# Substitutions in a minibinder designed against bacterial lumazine synthase

The target was bacterial 6,7-dimethyl-8-ribityllumazine synthase, an enzyme of riboflavin biosynthesis.

Target sequence: MPKFIEGNLDAKGLTFGIVVSRFNSFICERLLEGAIDALVRHGANETDITVARIPGAFEIPLAAKTMAASQKFDAVICLGAVIRGSTPHFEYVSSEVSKGVASVSLESGLPIAFGVLTTDTIEQAVERAGTKAGNKGFEAAVTAIETVNVIKAMK

Starting binder, 65 residues: EIESFRDFLEAAIKLVKEYPKASKEKKDKAYQIFNQYFDRVLFDGKDIEDEYEEAREKVIELLER

The predicted pose of the binder on its target:
């Protein structure tokens, strides 16, 4: 029987940094609401959540790196919306953001959850910024909690 | 009735969904209008109820064309 190491979804006592894109703010503020909702529902104190609003999704990797380097957070959650036709250089931005965030997480050793929507239309993004499990920000926050706890259990 | 960011966002989505036959282009433009007015509340400190009502009027005009 193999030994299983699992992360629970208890966020009590954890601190979180959230990076949220200001571009497409209507979508991104719903993602932010979802992420905070998930953290609080799982036991995080609102005063242990720090939010940085940045100009656009392209700036997410640098902001995430800054939060990781501060050593103030147990995890970082990245939120944004990259929408074809609405976001200049769509393919370039979506690729560079995902690669940049992954690189920061590996280099820092810090859990960094990816809650950036990549869609063809604004309406599609609205649908993915719904309530609870239909909200990418909520899902990213839950992923952050689990990842923190499983990594801690591995050490 | 529009007192929070949540009220604004939910009311805006509900309004656009009342026009299911509107083209995807029109729906995207409608959401863009709401986004512009929401930015004024979020970053410029404008009154949330006033901005919602102004945005709503423009969106209805757009969707009913």
């Amino acid at each position: 029987m193999p030994k299983f190491i699992e992360g629970n979804l208890d966020a009590k006592g954890l601190t979180f940094g959230i990076v949220v894109s200001r571009f497409n703010s209507f979508i991104c503020e719903r993602l932010l609401e979802g992420a905070i909702d998930a953290l609080v529902r799982h036991g995080a104190n609102e005063t242990d959540i720090t939010v940085a609003r940045i100009p656009g999704a392209f700036e997410i990797p640098l902001a995430a790196k800054t939060m990781a380097a501060s050593q103030k957070f147990d995890a970082v959650i990245c939120l944004g919306a990259v929408i074809r036709g609405s976001t200049p250089h769509f393919e370039y931005v979506s690729s560079e953001v995902s690669k940049g965030v992954a690189s920061v997480s590996l280099e820092s050793g810090l859990p960094i959850a990816f809650g950036v929507l990549t869609t063809d239309t604004i309406e599609q993004a609205v649908e993915r910024a719904g309530t609870k499990a239909g909200n990418k920000g909520f899902e990213a926050a839950v992923t952050a909690i689990e990842t923190v706890n499983v990594i801690k259990a591995m050490k | 009735e529009i007192e929070s960011f949540r009220d604004f966002l939910e009311a805006a989505i509900k309004l656009v969904k009342e026009y299911p036959k509107a083209s995807k282009e029109k729906k995207d433009k409608a959401y863009q209008i709401f986004n512009q007015y929401f930015d004024r509340v979020l970053f410029d400190g404008k009154d949330i109820e006033d901005e919602y009502e102004e945005a709503r009027e423009k969106v209805i005009e757009l969707l009913e064309r």

The site on the target comprised a helical stretch from S25 to E33, another from I122 to E127, the loop residues R22, N24 and T121, and the strand residue R53. Helices 1 and 2 of the binder lay against it. All structures were generated by modelling, and all effects on binding were predicted from them rather than measured. Each candidate was built on, and compared with, the best design so far, termed the baseline.

## Helix 2 and the surroundings of target F26

The D44E variant was predicted to bind about as strongly as the starting design, which remained the baseline. Neither aspartate nor glutamate at this position in binder helix 2 made a steady contact with the target, consistent with an extra methylene mattering little.

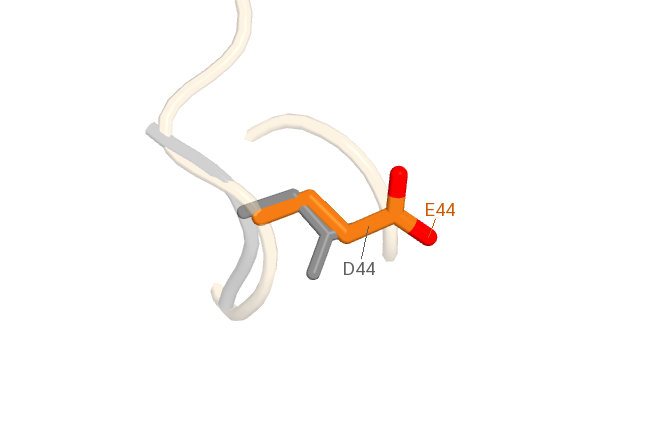
D44E, with no target residue near enough to draw; close-ups show old side chains in gray, new ones in orange and target residues in blue. Here and below, any dashes link polar atoms that lie close in one sampled model; some don't hold up in repeat predictions, and the text doesn't count them.

Applied to the baseline, D28L/N35Y was predicted to disfavor binding. Binder D28 had hydrogen-bonded to the backbone of target I122 and E123, and binder N35 to that of target S25 and F26. Leucine cannot form such bonds through its side chain, and tyrosine may have been too bulky, but no reliable complex was obtained to test either explanation.

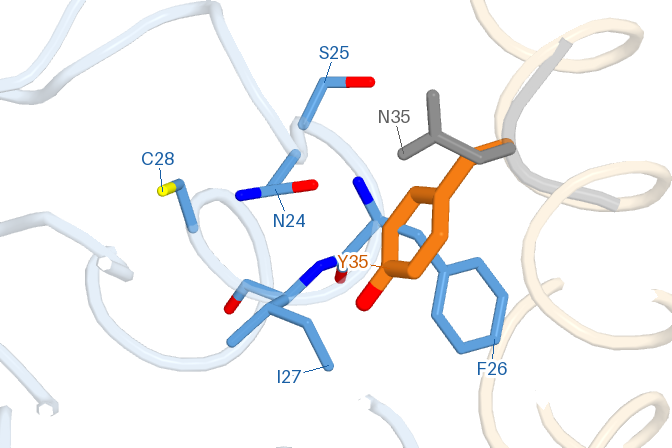
N35Y near target N24, S25 and F26, with the variant superposed on the earlier pose.

Predicted affinity after L9F/Y31S/F38Y stood below that of the baseline, and the binder's placement was uncertain. All three original residues had rested against target F26, with binder Y31 also covering target I122, E123 and V126. Serine would leave much of that surface exposed, although the enlarged side chains at 9 and 38 could also have contributed.

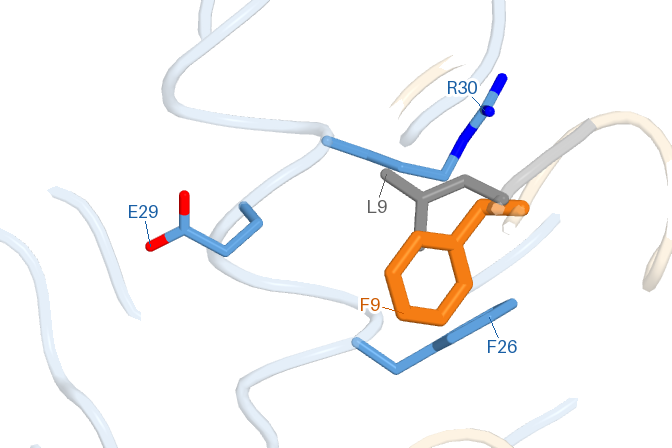
L9F beside target F26, E29 and R30, with the variant superposed on the earlier pose.

## Helix 1 and target F26 and R30

In a word, the prediction for L9D/F43I was worse. Binder L9 had lain against target F26 and R30, and binder F43 against target R22. The variant had no well-defined binding mode. Burying a carboxylate beside a phenyl ring was a plausible cost, even with an arginine nearby.

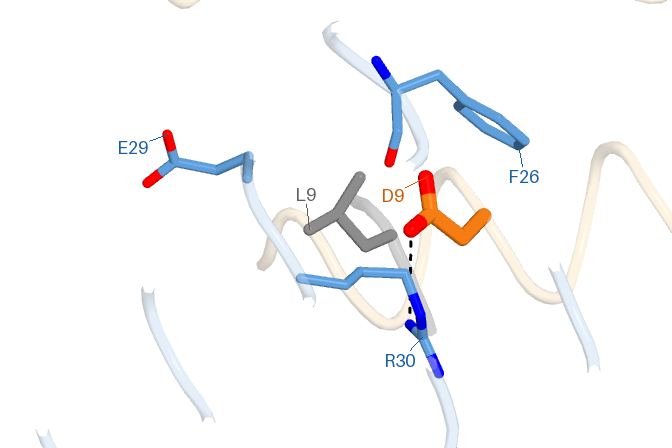
L9D beside target F26, E29 and R30.

For the F8D/A12S/I13Q variant, computed affinity fell relative to the baseline, and the model could not position the binder dependably. These helix 1 residues had formed a nonpolar cradle for target F26, with I13 also reaching target R30 and V126. Making them all polar presumably weakened that cradle.

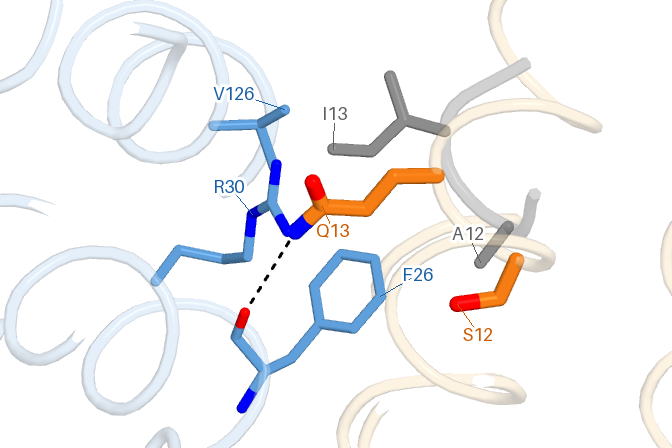
I13Q and A12S near target F26, R30 and V126.

The F5Y/L9I variant was predicted to bind more strongly, and it became the baseline. Binder I9 kept the leucine's contacts with target F26 and R30, while Y5, like the phenylalanine before it, only grazed target E29. Target R30 gained a salt bridge with binder E10 and lost contact with binder I13. The branched isoleucine may have helped reposition the arginine, but the two substitutions were not tested separately.

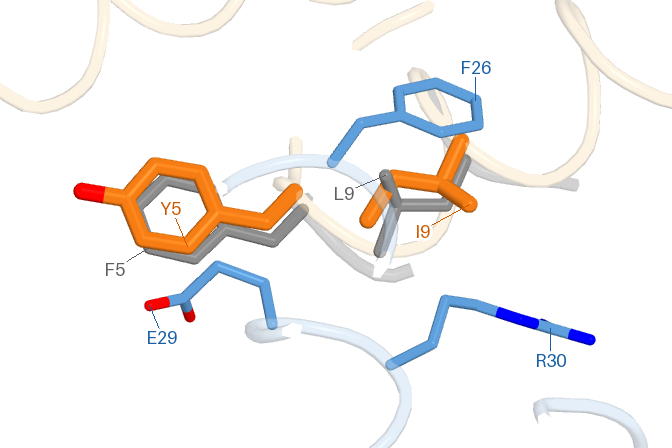
L9I and F5Y beside target F26, E29 and R30.

## The middle of helix 2 and target N24 to E29

Applied to this baseline, F34L/N35D/F38L strongly disfavored binding in the prediction and left the complex poorly defined. Binder F34 and F38 had both contacted target F26, and binder N35 had bonded to the adjoining target backbone. Trading both rings for smaller leucines while adding a charge probably disrupted the center of the interface.

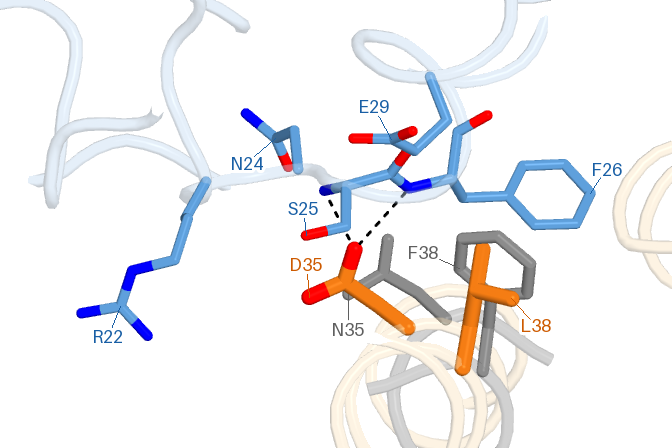
N35D and F38L near target R22, N24, S25, F26 and E29.

Modelled affinity after E1R/K29E/N35D was below that of the baseline. Binder positions 1 and 29 had no persistent target contact before or after, and D35 retained the asparagine's packing and backbone hydrogen bonds. Target E29 gained contact with binder Y5 and lost it with L42. These small shifts did not explain the result, although partly burying the new charge at 35 may have been costly.

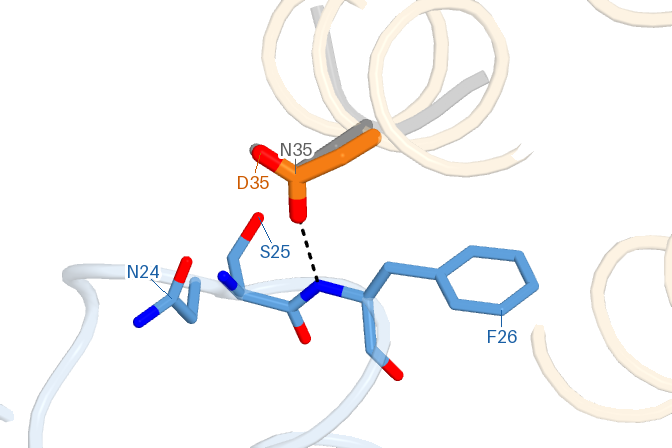
N35D beside target N24, S25 and F26.

## Binder positions 28 to 43 and the flanks of the site

The predicted effect of D28W/Y31F/F43K was a large loss, with no trustworthy binding geometry. Tryptophan replaced the aspartate bonded to the backbone of target I122 and E123, and binder Y31, resting on the same helix, lost its hydroxyl. Lysine at 43 would put a positive charge near target R22. Crowding or repulsion could have been responsible.

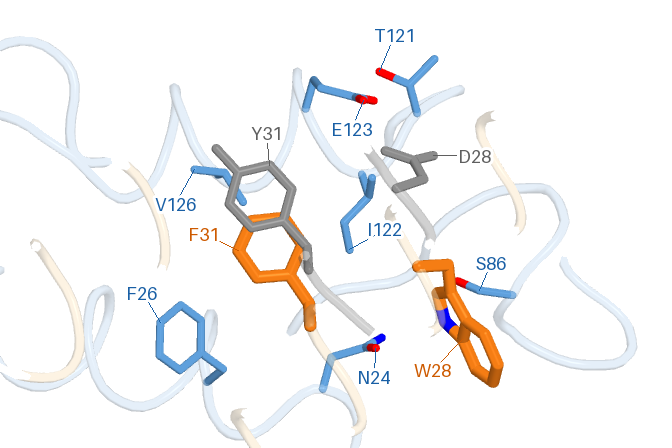
Y31F and D28W near target residues including F26, T121, I122, E123 and V126.

For the I13V/D28G/L42F variant, predicted affinity dropped, and the binder's orientation was unresolved. Valine shortened a side chain that had touched target F26 and V126, glycine removed the one beside target T121 and I122, and phenylalanine enlarged one next to target E29. Their separate effects could not be distinguished.

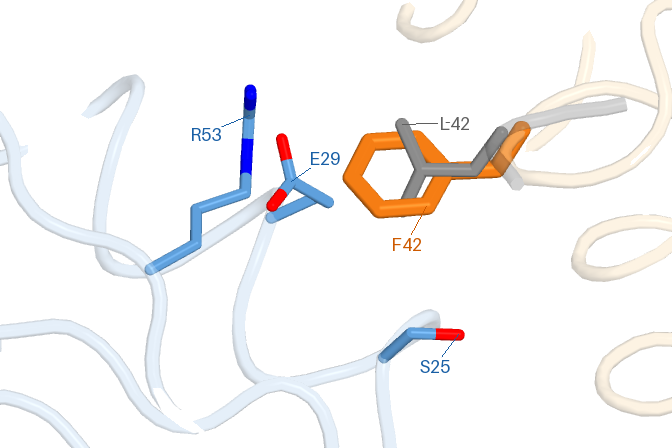
L42F near target S25, E29 and R53.

The F38L variant was expected to bind less strongly than the baseline. Binder F38 had spanned target S25, F26 and E29, whereas leucine reached only F26, and binder F8 also lost contact with that ring. This single substitution suggested that the broad aromatic side chain both covered the target and supported neighboring packing.

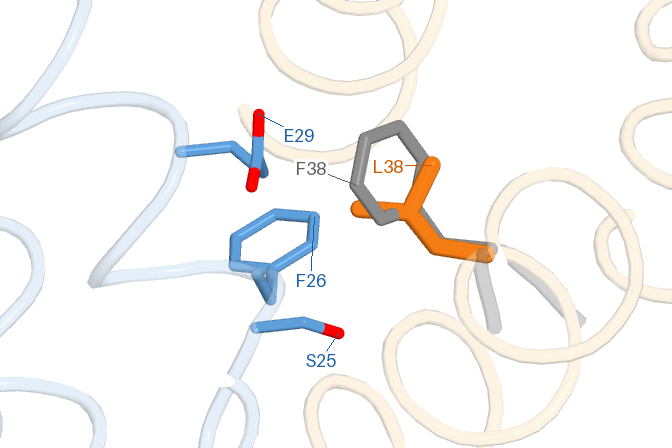
F38L beside target S25, F26 and E29.

Introducing R6I/A12E/Y31F was predicted to disfavor binding heavily, and no credible complex emerged. Isoleucine could not preserve the salt bridge from binder R6 to target E33, and glutamate put a larger, charged group where binder A12 had met target F26. Either could account for the decline, and the part played by the missing Y31 hydroxyl remained unknown.

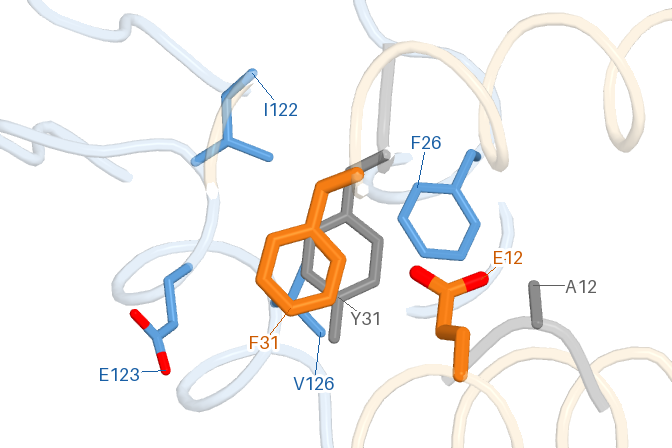
Y31F and A12E near target F26, I122, E123 and V126.

Computed affinity after L42N lay below that of the baseline. Binder L42 had leaned on target E29; asparagine instead formed a backbone hydrogen bond with target R22 and a hydrogen bond to target S25. Among other shifts, binder E10 and K27 lost their salt bridges to target R30 and E123, respectively. The new polar contacts apparently did not repay these losses.

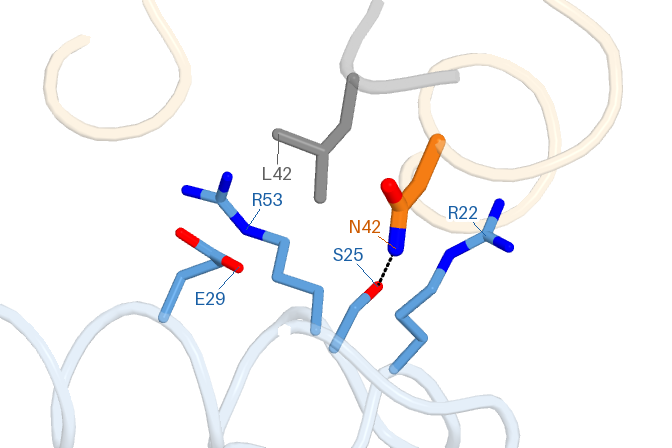
L42N near target R22, S25, E29 and R53.

D28K was, in brief, predicted to be worse, and the binder's position became uncertain. Binder D28 had accepted backbone hydrogen bonds at the start of the target's I122 helix. Exposed amide groups at the beginning of a helix suit a carboxylate and tend to disfavor a positive charge, which may explain the poor fit of lysine.

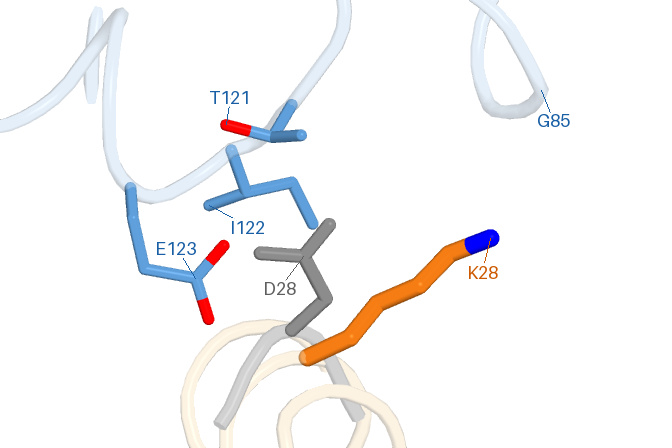
D28K near target G85, T121, I122 and E123.

For the D28I/L42F/F43N variant, predicted affinity rose sharply, and all three substitutions entered the baseline. Binder F42 spread over target R22, S25, E29 and R53, where leucine had reached only E29, and N43 replaced packing against target R22 with a hydrogen bond. Binder I28 touched target T121 but gave up the aspartate's backbone bonds, and the salt bridge from binder K27 to target E123 disappeared. Those bonds were thus dispensable here, perhaps offset by the wider coverage around target R22.

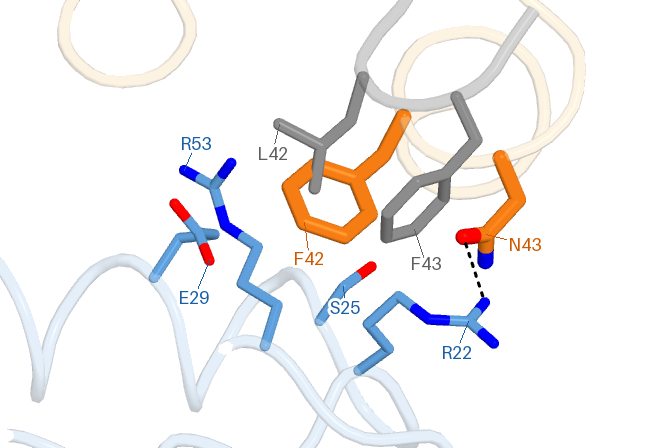
L42F and F43N beside target R22, S25, E29 and R53.

## Binder positions 35 and 42 and the target's R22 to N24 loop

The F42H variant was predicted to bind far less strongly than this baseline. Histidine still contacted target R22, S25 and E29 and added a hydrogen bond to E29, but it did not reach target R53, and binder N43 lost its bond to R22. The smaller, more polar ring appeared to be a poor substitute for the phenyl surface.

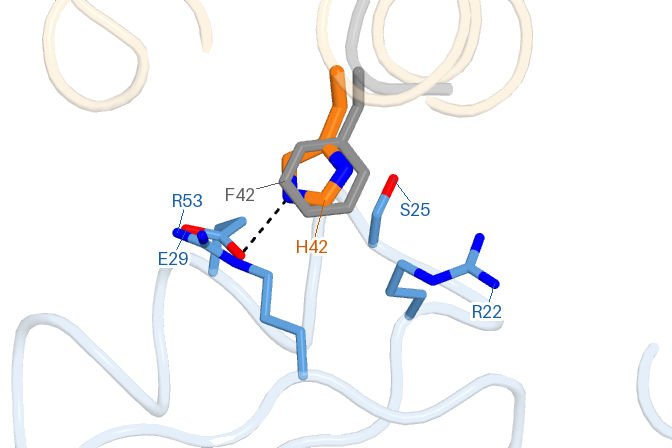
F42H beside target R22, S25, E29 and R53.

Applied to the baseline, N35Q was predicted to favor binding and was carried forward. Binder N35 had bonded to the backbone of target F26. Glutamine instead packed against and hydrogen-bonded to target N24, while staying in contact with F26 and I122. Binder D39 also gained a hydrogen bond to target S25, although R6 lost packing against target E33. The longer neutral amide may have reached a better-placed partner.

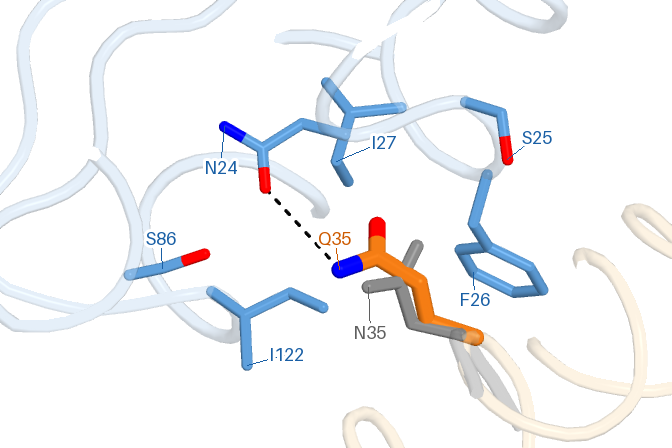
N35Q near target residues including N24, S25, F26 and I122.

Predicted affinity after F42L stood far below that of the updated baseline. Where phenylalanine had covered target R22, S25, E29 and R53, leucine merely brushed S25. Binder E10 also came close to the like-charged target E33. This reversion isolated position 42 and indicated that its ring mattered greatly in this background.

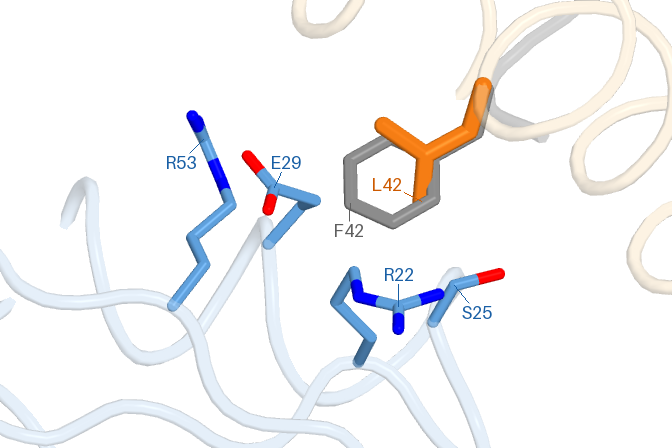
F42L near target R22, S25, E29 and R53.

## The resulting interface

The best design carried F5Y/L9I/D28I/N35Q/L42F/F43N. It was predicted to bind far better than the starting design, and its interface was modelled with confidence.

Final binder: EIESYRDFIEAAIKLVKEYPKASKEKKIKAYQIFQQYFDRVFNDGKDIEDEYEEAREKVIELLER

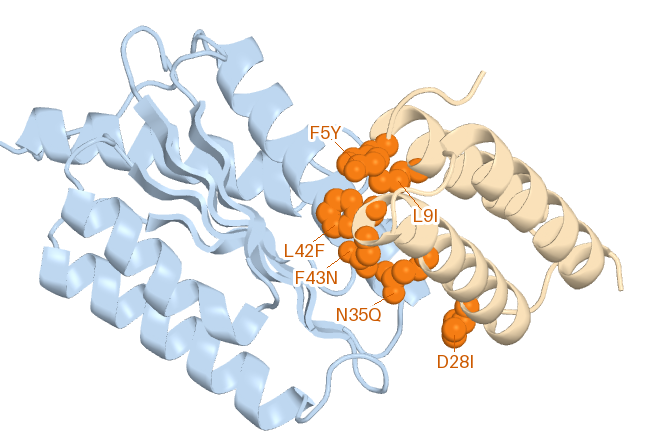
The whole final complex, with the target in pale blue, the binder in pale orange and side chains that differ from the start as orange spheres.

The predictions favored a nonpolar enclosure for target F26, built from binder F8, I9, A12, I13, F34 and F38, with Y31 covering target I122, E123 and V126. Single substitutions gave the clearest support to phenylalanine at binder positions 38 and 42 and to glutamine at 35, facing target N24. Around these, the preferred design placed hydrogen bonds from binder D39 and N43 to target S25 and R22, and salt bridges from binder R6, E10 and K17 to target E33, R30 and E127, respectively, although none was tested alone.

The predictions argued against leucine at binder position 38, smaller or more polar residues at 42, and lysine at 28, where both aspartate and isoleucine were accommodated. They also disfavored polar or charged residues at 8, 9, 12 and 13, on evidence from combined substitutions only. An added hydrogen bond tended to be favored when the surrounding packing was preserved, but not when it came at the expense of that packing.